Client: The target is bacterial large ribosomal subunit protein uL30: MAKKAAEKKLRVTLVKSTIGYSKRQKATVRALGLRRINHTVEHVDNPALRGMLFKVSHLIKVEE

The starting nanobody is: ELQLVESGGGLVQAGGSLTVSCAASGFAVSSKVVGWSRQAPGKERELVAMITPRGGTYYADTVEGRFTISRDNAKNTLYLQMNSLKPEDTAMYYCVADFFIPRGGGRRLENYWGQGTQVTVSG

Predicted starting complex, target first:
């Protein structure tokens, strides 16, 4: 009998273009793996992720 | 009702120190990811520091080693101790908290912001 622990993940979606935003914000969007508007990727919820989400909160939506 | 009220801003000389505070109500500061963001006129906002419920911290490279985030759970208050202040630290400093809110059949992360407190560093 196998046990499976739920992994806490957040779904991150790019909702605005990065055009006109700083190099740092563009780099953060790229580090999140977001390549185009409406692209969604999953990430494990940890403190480093939360810092990245804060930095680009105006460009993304985040769902659990 | 959720409220974040910043205070402690002011004018300080370059090289000086200042502590800003955020009094929270409607939730426990220990229960949410909370932090400080700043924005100077004509500039993009910048996450400065944050602290998680478990006590993990994160700092922007521009302030690491000079700023310290902390909280007092008994007073339900978040702090930012700012040392070795520079003119480029001049900004409106906002307290920010993250909440998961029911939305569209799921739960969506939303940022809640205070009104801000002005910090001005003269050099």
């Amino acid at each position: 009998m196998a046990k499976k622990a739920a992994e806490k993940k957040l779904r991150v979606t790019l909702v605005k273009s990065t055009i006109g935003y700083s190099k740092r914000q563009k780099a953060t969007v790229r580090a999140l793996g977001l390549r185009r508007i409406n692209h969604t990727v999953e990430h494990v919820d940890n403190p480093a992720l939360r810092g990245m989400l804060f930095k680009v909160s105006h460009l993304i939506k985040v769902e659990e | 009702e959720l409220q974040l009220v910043e205070s402690g801003g002011g004018l300080v000389q370059a090289g000086g120190s200042l502590t800003v505070s955020c009094a929270a109500s409607g939730f426990a500061v220990s229960s949410k990811v909370v932090g400080w963001s700043r924005q100077a006129p004509g500039k993009e906002r910048e996450l400065v520091a944050m602290i998680t419920p478990r006590g993990g911290t994160y700092y922007a490279d521009t302030v690491e080693g000079r700023f310290t985030i902390s909280r007092d759970n008994a007073k339900n208050t978040l702090y930012l101790q700012m040392n070795s202040l520079k003119p480029e630290d001049t900004a409106m400093y906002y307290c920010v908290a993250d909440f998961f809110i029911p939305r569209g059949g799921g739960r969506r992360l939303e940022n809640y912001w205070g009104q801000g407190t002005q910090v001005t560093v003269s050099g």

Consultant: All structures and effects on binding described here come from a structure prediction model, not from laboratory measurement.

Client: Numbering each chain sequentially, the first round makes V96A in the nanobody's CDR3. What happens?

Consultant: It brings a large predicted loss. V96 rests against F54, on a target helix, and the alanine variant cannot be placed reliably on the target. Alanine probably leaves a gap beside that aromatic ring.

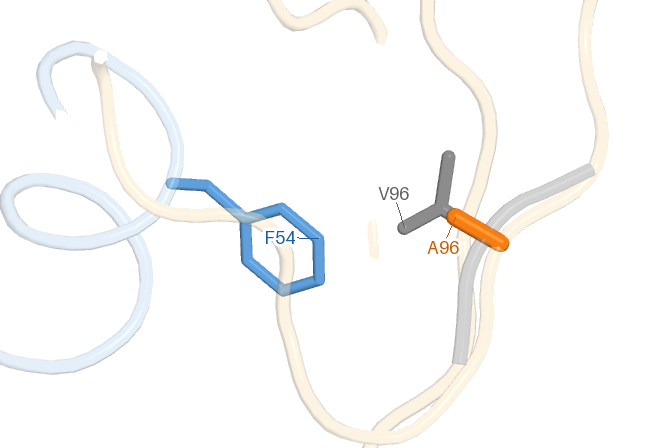
V96A is laid onto the earlier design's pose near target F54, with the old side chain gray, the new one orange and the target blue. The close-ups each come from a single predicted structure, whose polar contacts are dashed; a bond that most other predictions lack is treated as absent in the text.

Client: What about Y58F in CDR2 together with F100L in CDR3?

Consultant: The pair is strongly disfavored by the calculation. Y58 touches target G51 and K55, hydrogen-bonding to the lysine, while F100 lies against target L10, R50 and E64. The edits remove a hydroxyl and an aromatic ring respectively, but no dependable complex emerges, and either could be responsible.

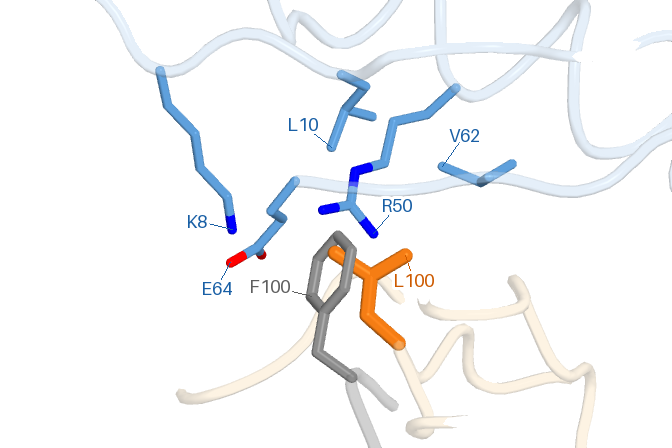
F100L is shown with target L10, R50, V62 and E64.

Client: How does M50H, in CDR2, fare?

Consultant: The modelled interface deteriorates sharply. The binder's methionine covers R50, G51 and F54 on the target helix. Histidine is more rigid and polar, so it may fit that surface poorly, although its own contacts are uncertain.

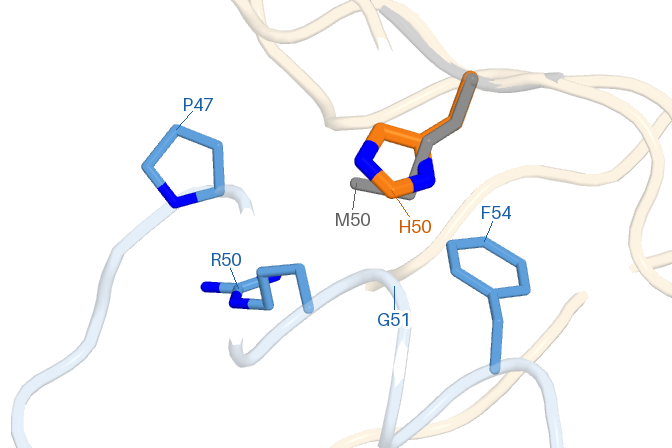
M50H is laid onto the earlier pose beside target P47, R50, G51 and F54.

Client: And D98F with F100H, both in CDR3?

Consultant: Together they are predicted to impair binding severely. D98 forms a salt bridge with target R50 and touches F54. Phenylalanine cannot supply that charge, and histidine makes position 100 more polar. Both changes could disturb the fit around R50, but there is no trustworthy pose to confirm it.

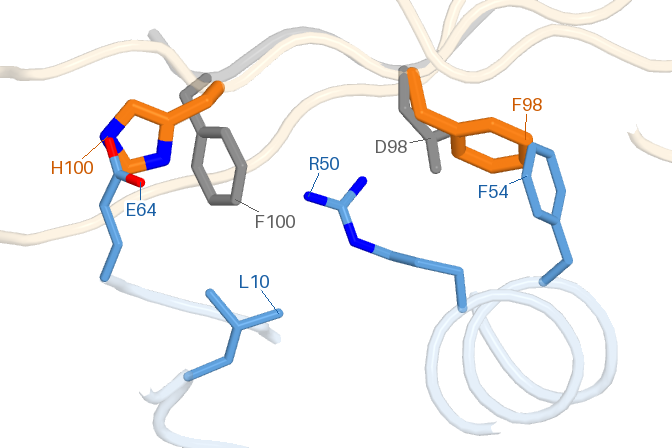
D98F and F100H are laid onto the earlier pose with target L10, R50, F54 and E64.

Client: Suppose F100N is paired with L109I, further along CDR3.

Consultant: That variant is far inferior by the score. L109 sits against target strand residue V62, and their backbones hydrogen-bond. Isoleucine branches closer to the backbone, while asparagine gives up the broad nonpolar face of F100. Either might matter, and the new arrangement is unresolved.

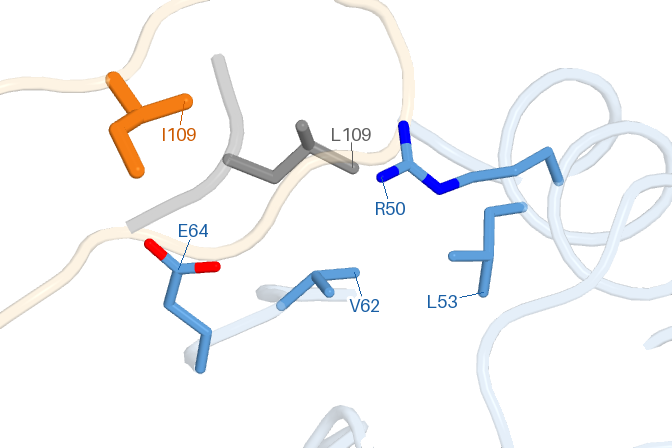
L109I is laid onto the earlier pose near target R50, L53, V62 and E64.

Client: What comes of F100T with R108P?

Consultant: A large predicted loss, with no convincing placement of the binder. R108, in CDR3, leans on target K61 and lies between residues that bond to the target's backbone. Proline could distort that stretch, or threonine could be too small to replace F100.

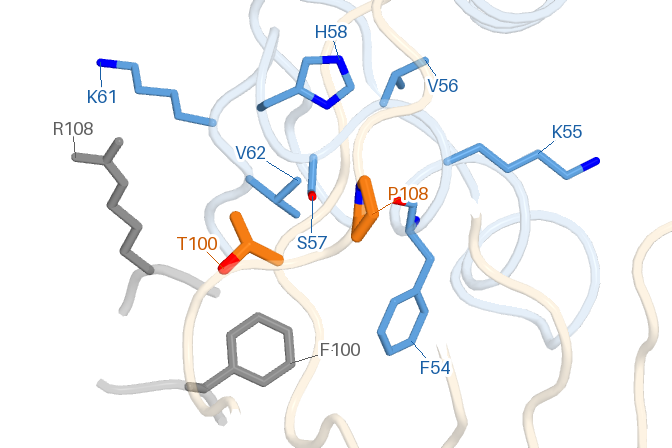
F100T and R108P are laid onto the earlier pose, with target residues including F54, S57, K61 and V62.

Client: The next round combines M50E and L109I. How does it compare?

Consultant: It is heavily disfavored by the calculation. Glutamate might seem a partner for target R50, but it also puts charge where methionine covered target G51 and F54. The resulting contacts cannot be read with confidence, and the isoleucine replacing the leucine beside target V62 may share the blame.

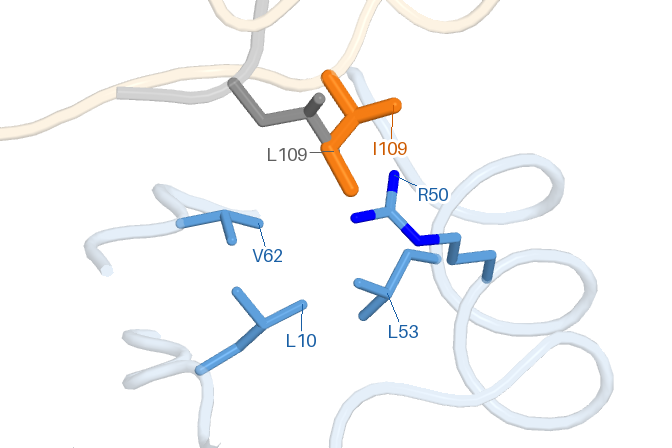
L109I appears with target L10, R50, L53 and V62.

Client: What about V33T in CDR1 plus D98N?

Consultant: These are predicted to impair binding. V33 only grazes target R50 and F54, whereas D98 pairs with the charge of R50. Both replacements roughly preserve shape, so losing the salt bridge is a plausible cause. However, the pose is uncertain, and the added polarity of threonine may contribute.

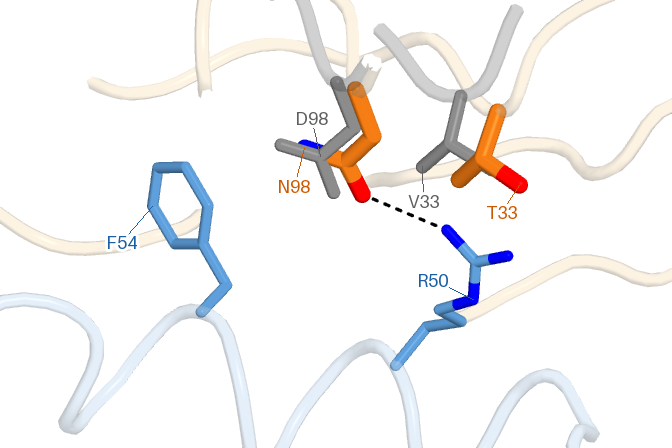
V33T and D98N are shown with target R50 and F54.

Client: And F100N with N111H?

Consultant: The modelled interface deteriorates greatly, so the starting sequence remains the working design. N111, in CDR3, hydrogen-bonds to target S57. Histidine may alter that bond while asparagine sacrifices the packing of F100, but no reliable structure shows what replaces either contact.

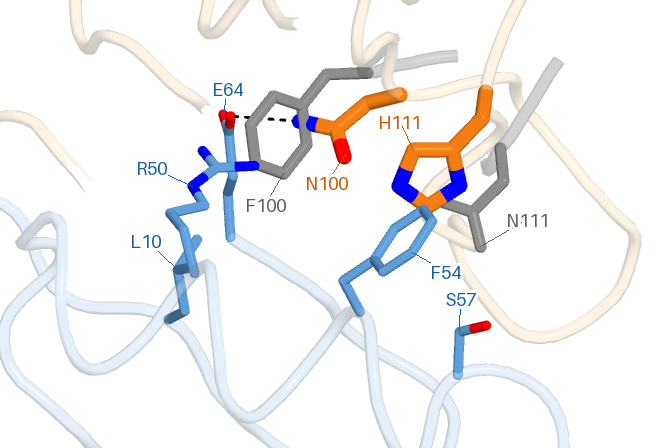
F100N and N111H appear with target L10, R50, F54, S57 and E64.

Client: What happens with Y58L in CDR2 and G106V in CDR3?

Consultant: This is a predicted gain, and both edits enter the working design. L58 gives up the tyrosine's hydrogen bond to target K55 and only brushes P47 and G51. V106 rests against target E63, where glycine had no steady contact. Elsewhere, binder R108 gains a salt bridge to E63 and framework W113 meets target F54, while framework R45 loses its hydrogen bond to target S57. The new contacts may outweigh those lost, but neither edit can be credited alone.

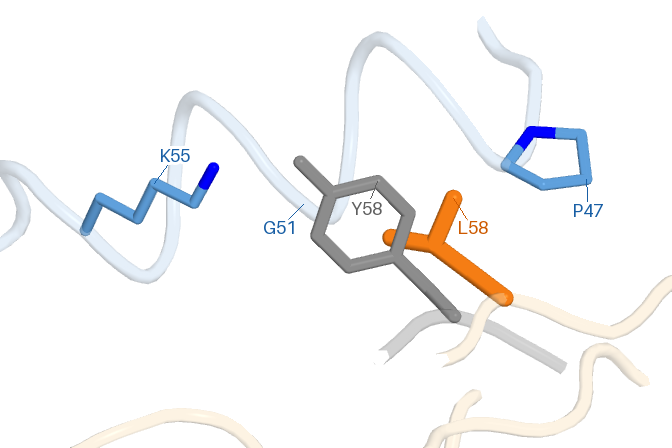
Y58L is shown with target P47, G51 and K55.

Client: On that background, what does N111Y do?

Consultant: It is predicted to improve binding and is carried forward. The asparagine's hydrogen bond to target S57 gives way to a tyrosine lying against both F54 and S57. Broad contact from a ring appears to suit this helical patch better than a small polar link.

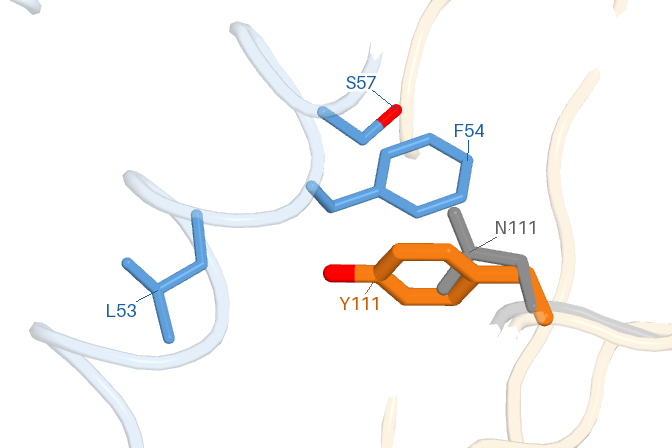
N111Y appears beside target L53, F54 and S57.

Client: How does F100V fare by itself?

Consultant: By the score it is far inferior to the working design. Phenylalanine spans target L10, R50 and E64, whereas the valine variant has no well-defined position on the target. Valine is also hydrophobic, which suggests that this site needs reach or a flat ring as well.

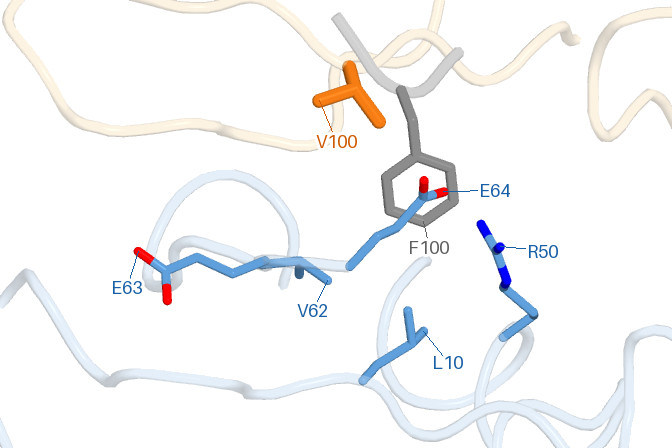
F100V is shown with target L10, R50, V62, E63 and E64.

Client: What about R107W, in CDR3?

Consultant: The calculation disfavors it. R107 lies along target E64, with a backbone-to-backbone hydrogen bond and a salt bridge. Tryptophan retains the packing and backbone bond but loses the bridge, so its bulk seems a poor substitute for a polar interaction with the glutamate.

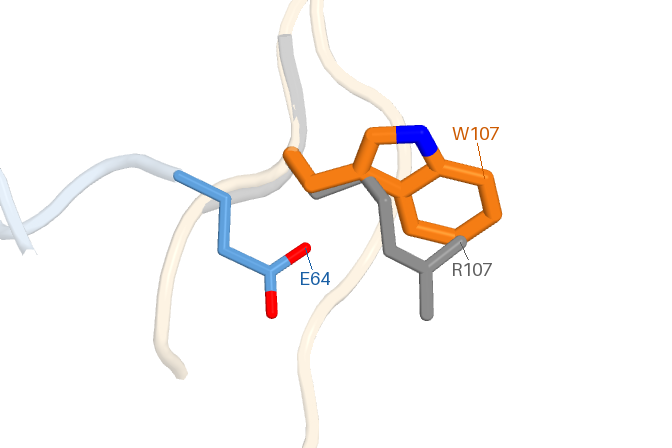
R107W is shown beside target E64.

Client: And F100L combined with R107Q?

Consultant: The predicted loss is large. Leucine removes the ring that meets target L10, R50 and E64, and glutamine removes the charge facing E64. The complex is too uncertain to interpret. The valine result makes position 100 the likelier cause, though this round does not isolate it.

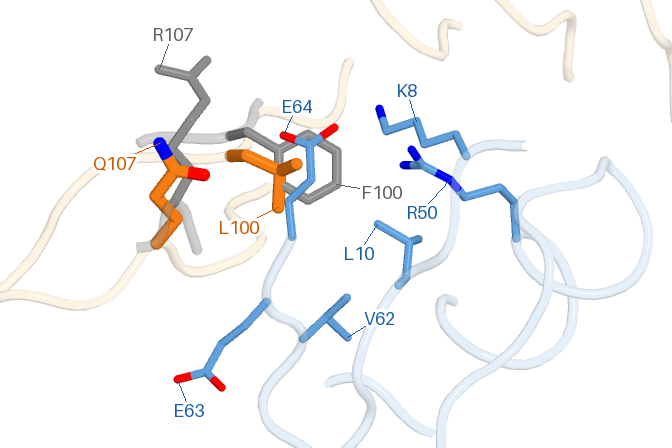
F100L and R107Q appear with target residues including L10, R50 and E64.

Client: What does R107N do alone?

Consultant: Predicted binding is essentially unchanged, and the working design keeps arginine. Asparagine preserves the backbone bond and packing with target E64, and trades the salt bridge for a hydrogen bond. Set beside tryptophan, this suggests that a polar partner for E64 is useful but need not be charged.

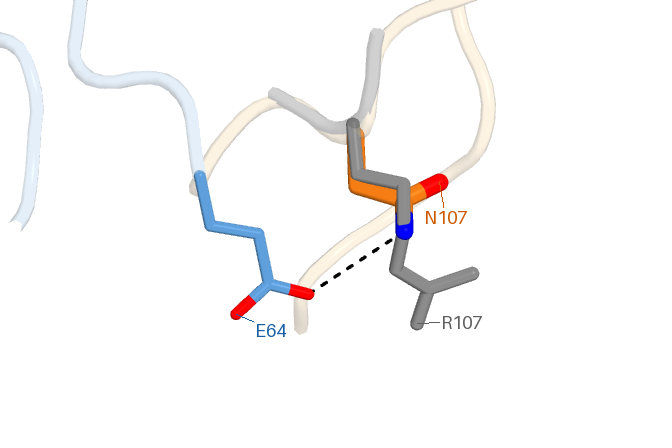
R107N is shown beside target E64.

Client: And F100P?

Consultant: It is strongly disfavored by the calculation and is not kept. Proline lacks the reach that lets phenylalanine meet target L10, R50 and E64, and no credible bound arrangement is found. Lost packing is a likely reason, perhaps compounded by a constrained loop backbone.

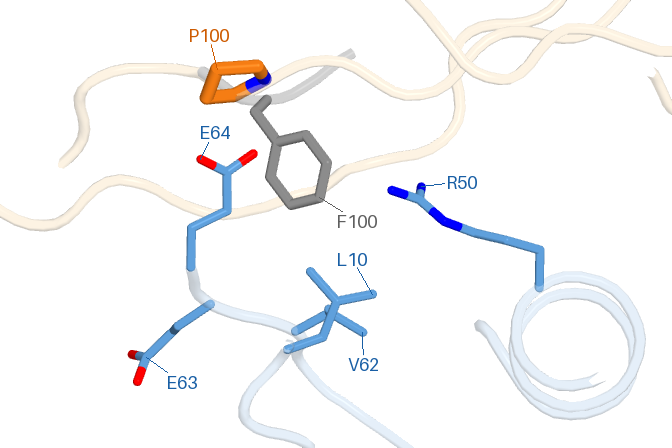
F100P appears with target L10, R50, V62, E63 and E64.

Client: Which design ranks highest overall?

Consultant: The one carrying Y58L, G106V and N111Y: ELQLVESGGGLVQAGGSLTVSCAASGFAVSSKVVGWSRQAPGKERELVAMITPRGGTLYADTVEGRFTISRDNAKNTLYLQMNSLKPEDTAMYYCVADFFIPRGGVRRLEYYWGQGTQVTVSG

It is far superior to the start by the score, though its interface is predicted with only moderate confidence.

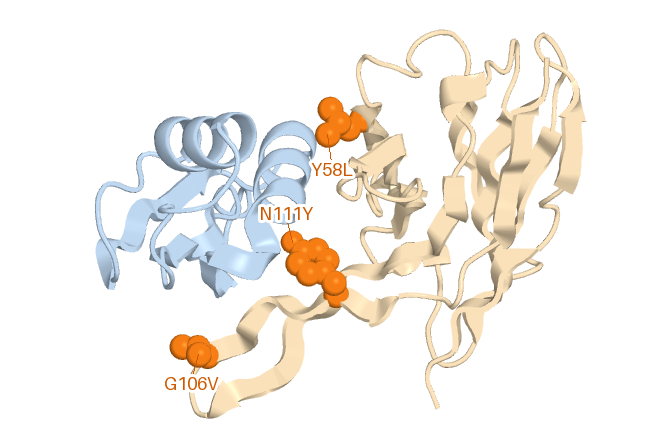
The whole final complex shows the target in pale blue and the binder in pale orange, with L58, V106 and Y111 as orange spheres.

Client: What does this target want from a binder?

Consultant: The predictions favor a largely nonpolar and aromatic surround for target F54, supplied by binder L47, V96, Y111 and W113, with S37 alongside. Tyrosine over asparagine at 111 is the clearest individual gain. Around target R50, they favor flexible, nonpolar M50, aromatic F100 and probably a negative charge at 98, although D98 is changed only in pairs.

At the target's end, binder L109 and R107 make backbone hydrogen bonds with V62 and E64, and position 107 does about equally well with arginine or asparagine. The binder's V106 against target E63 and L58 against target P47 are favored as a combination. Framework E44 adds polar contacts with target R24 and Q25, but its importance is untested.

The predictions argue against shrinking V96 to alanine, placing histidine at binder position 50 or putting tryptophan at 107. Most consistently, they favor leaving F100 in place: every variant lacking it shows a large predicted loss, including those where valine or proline is the only edit.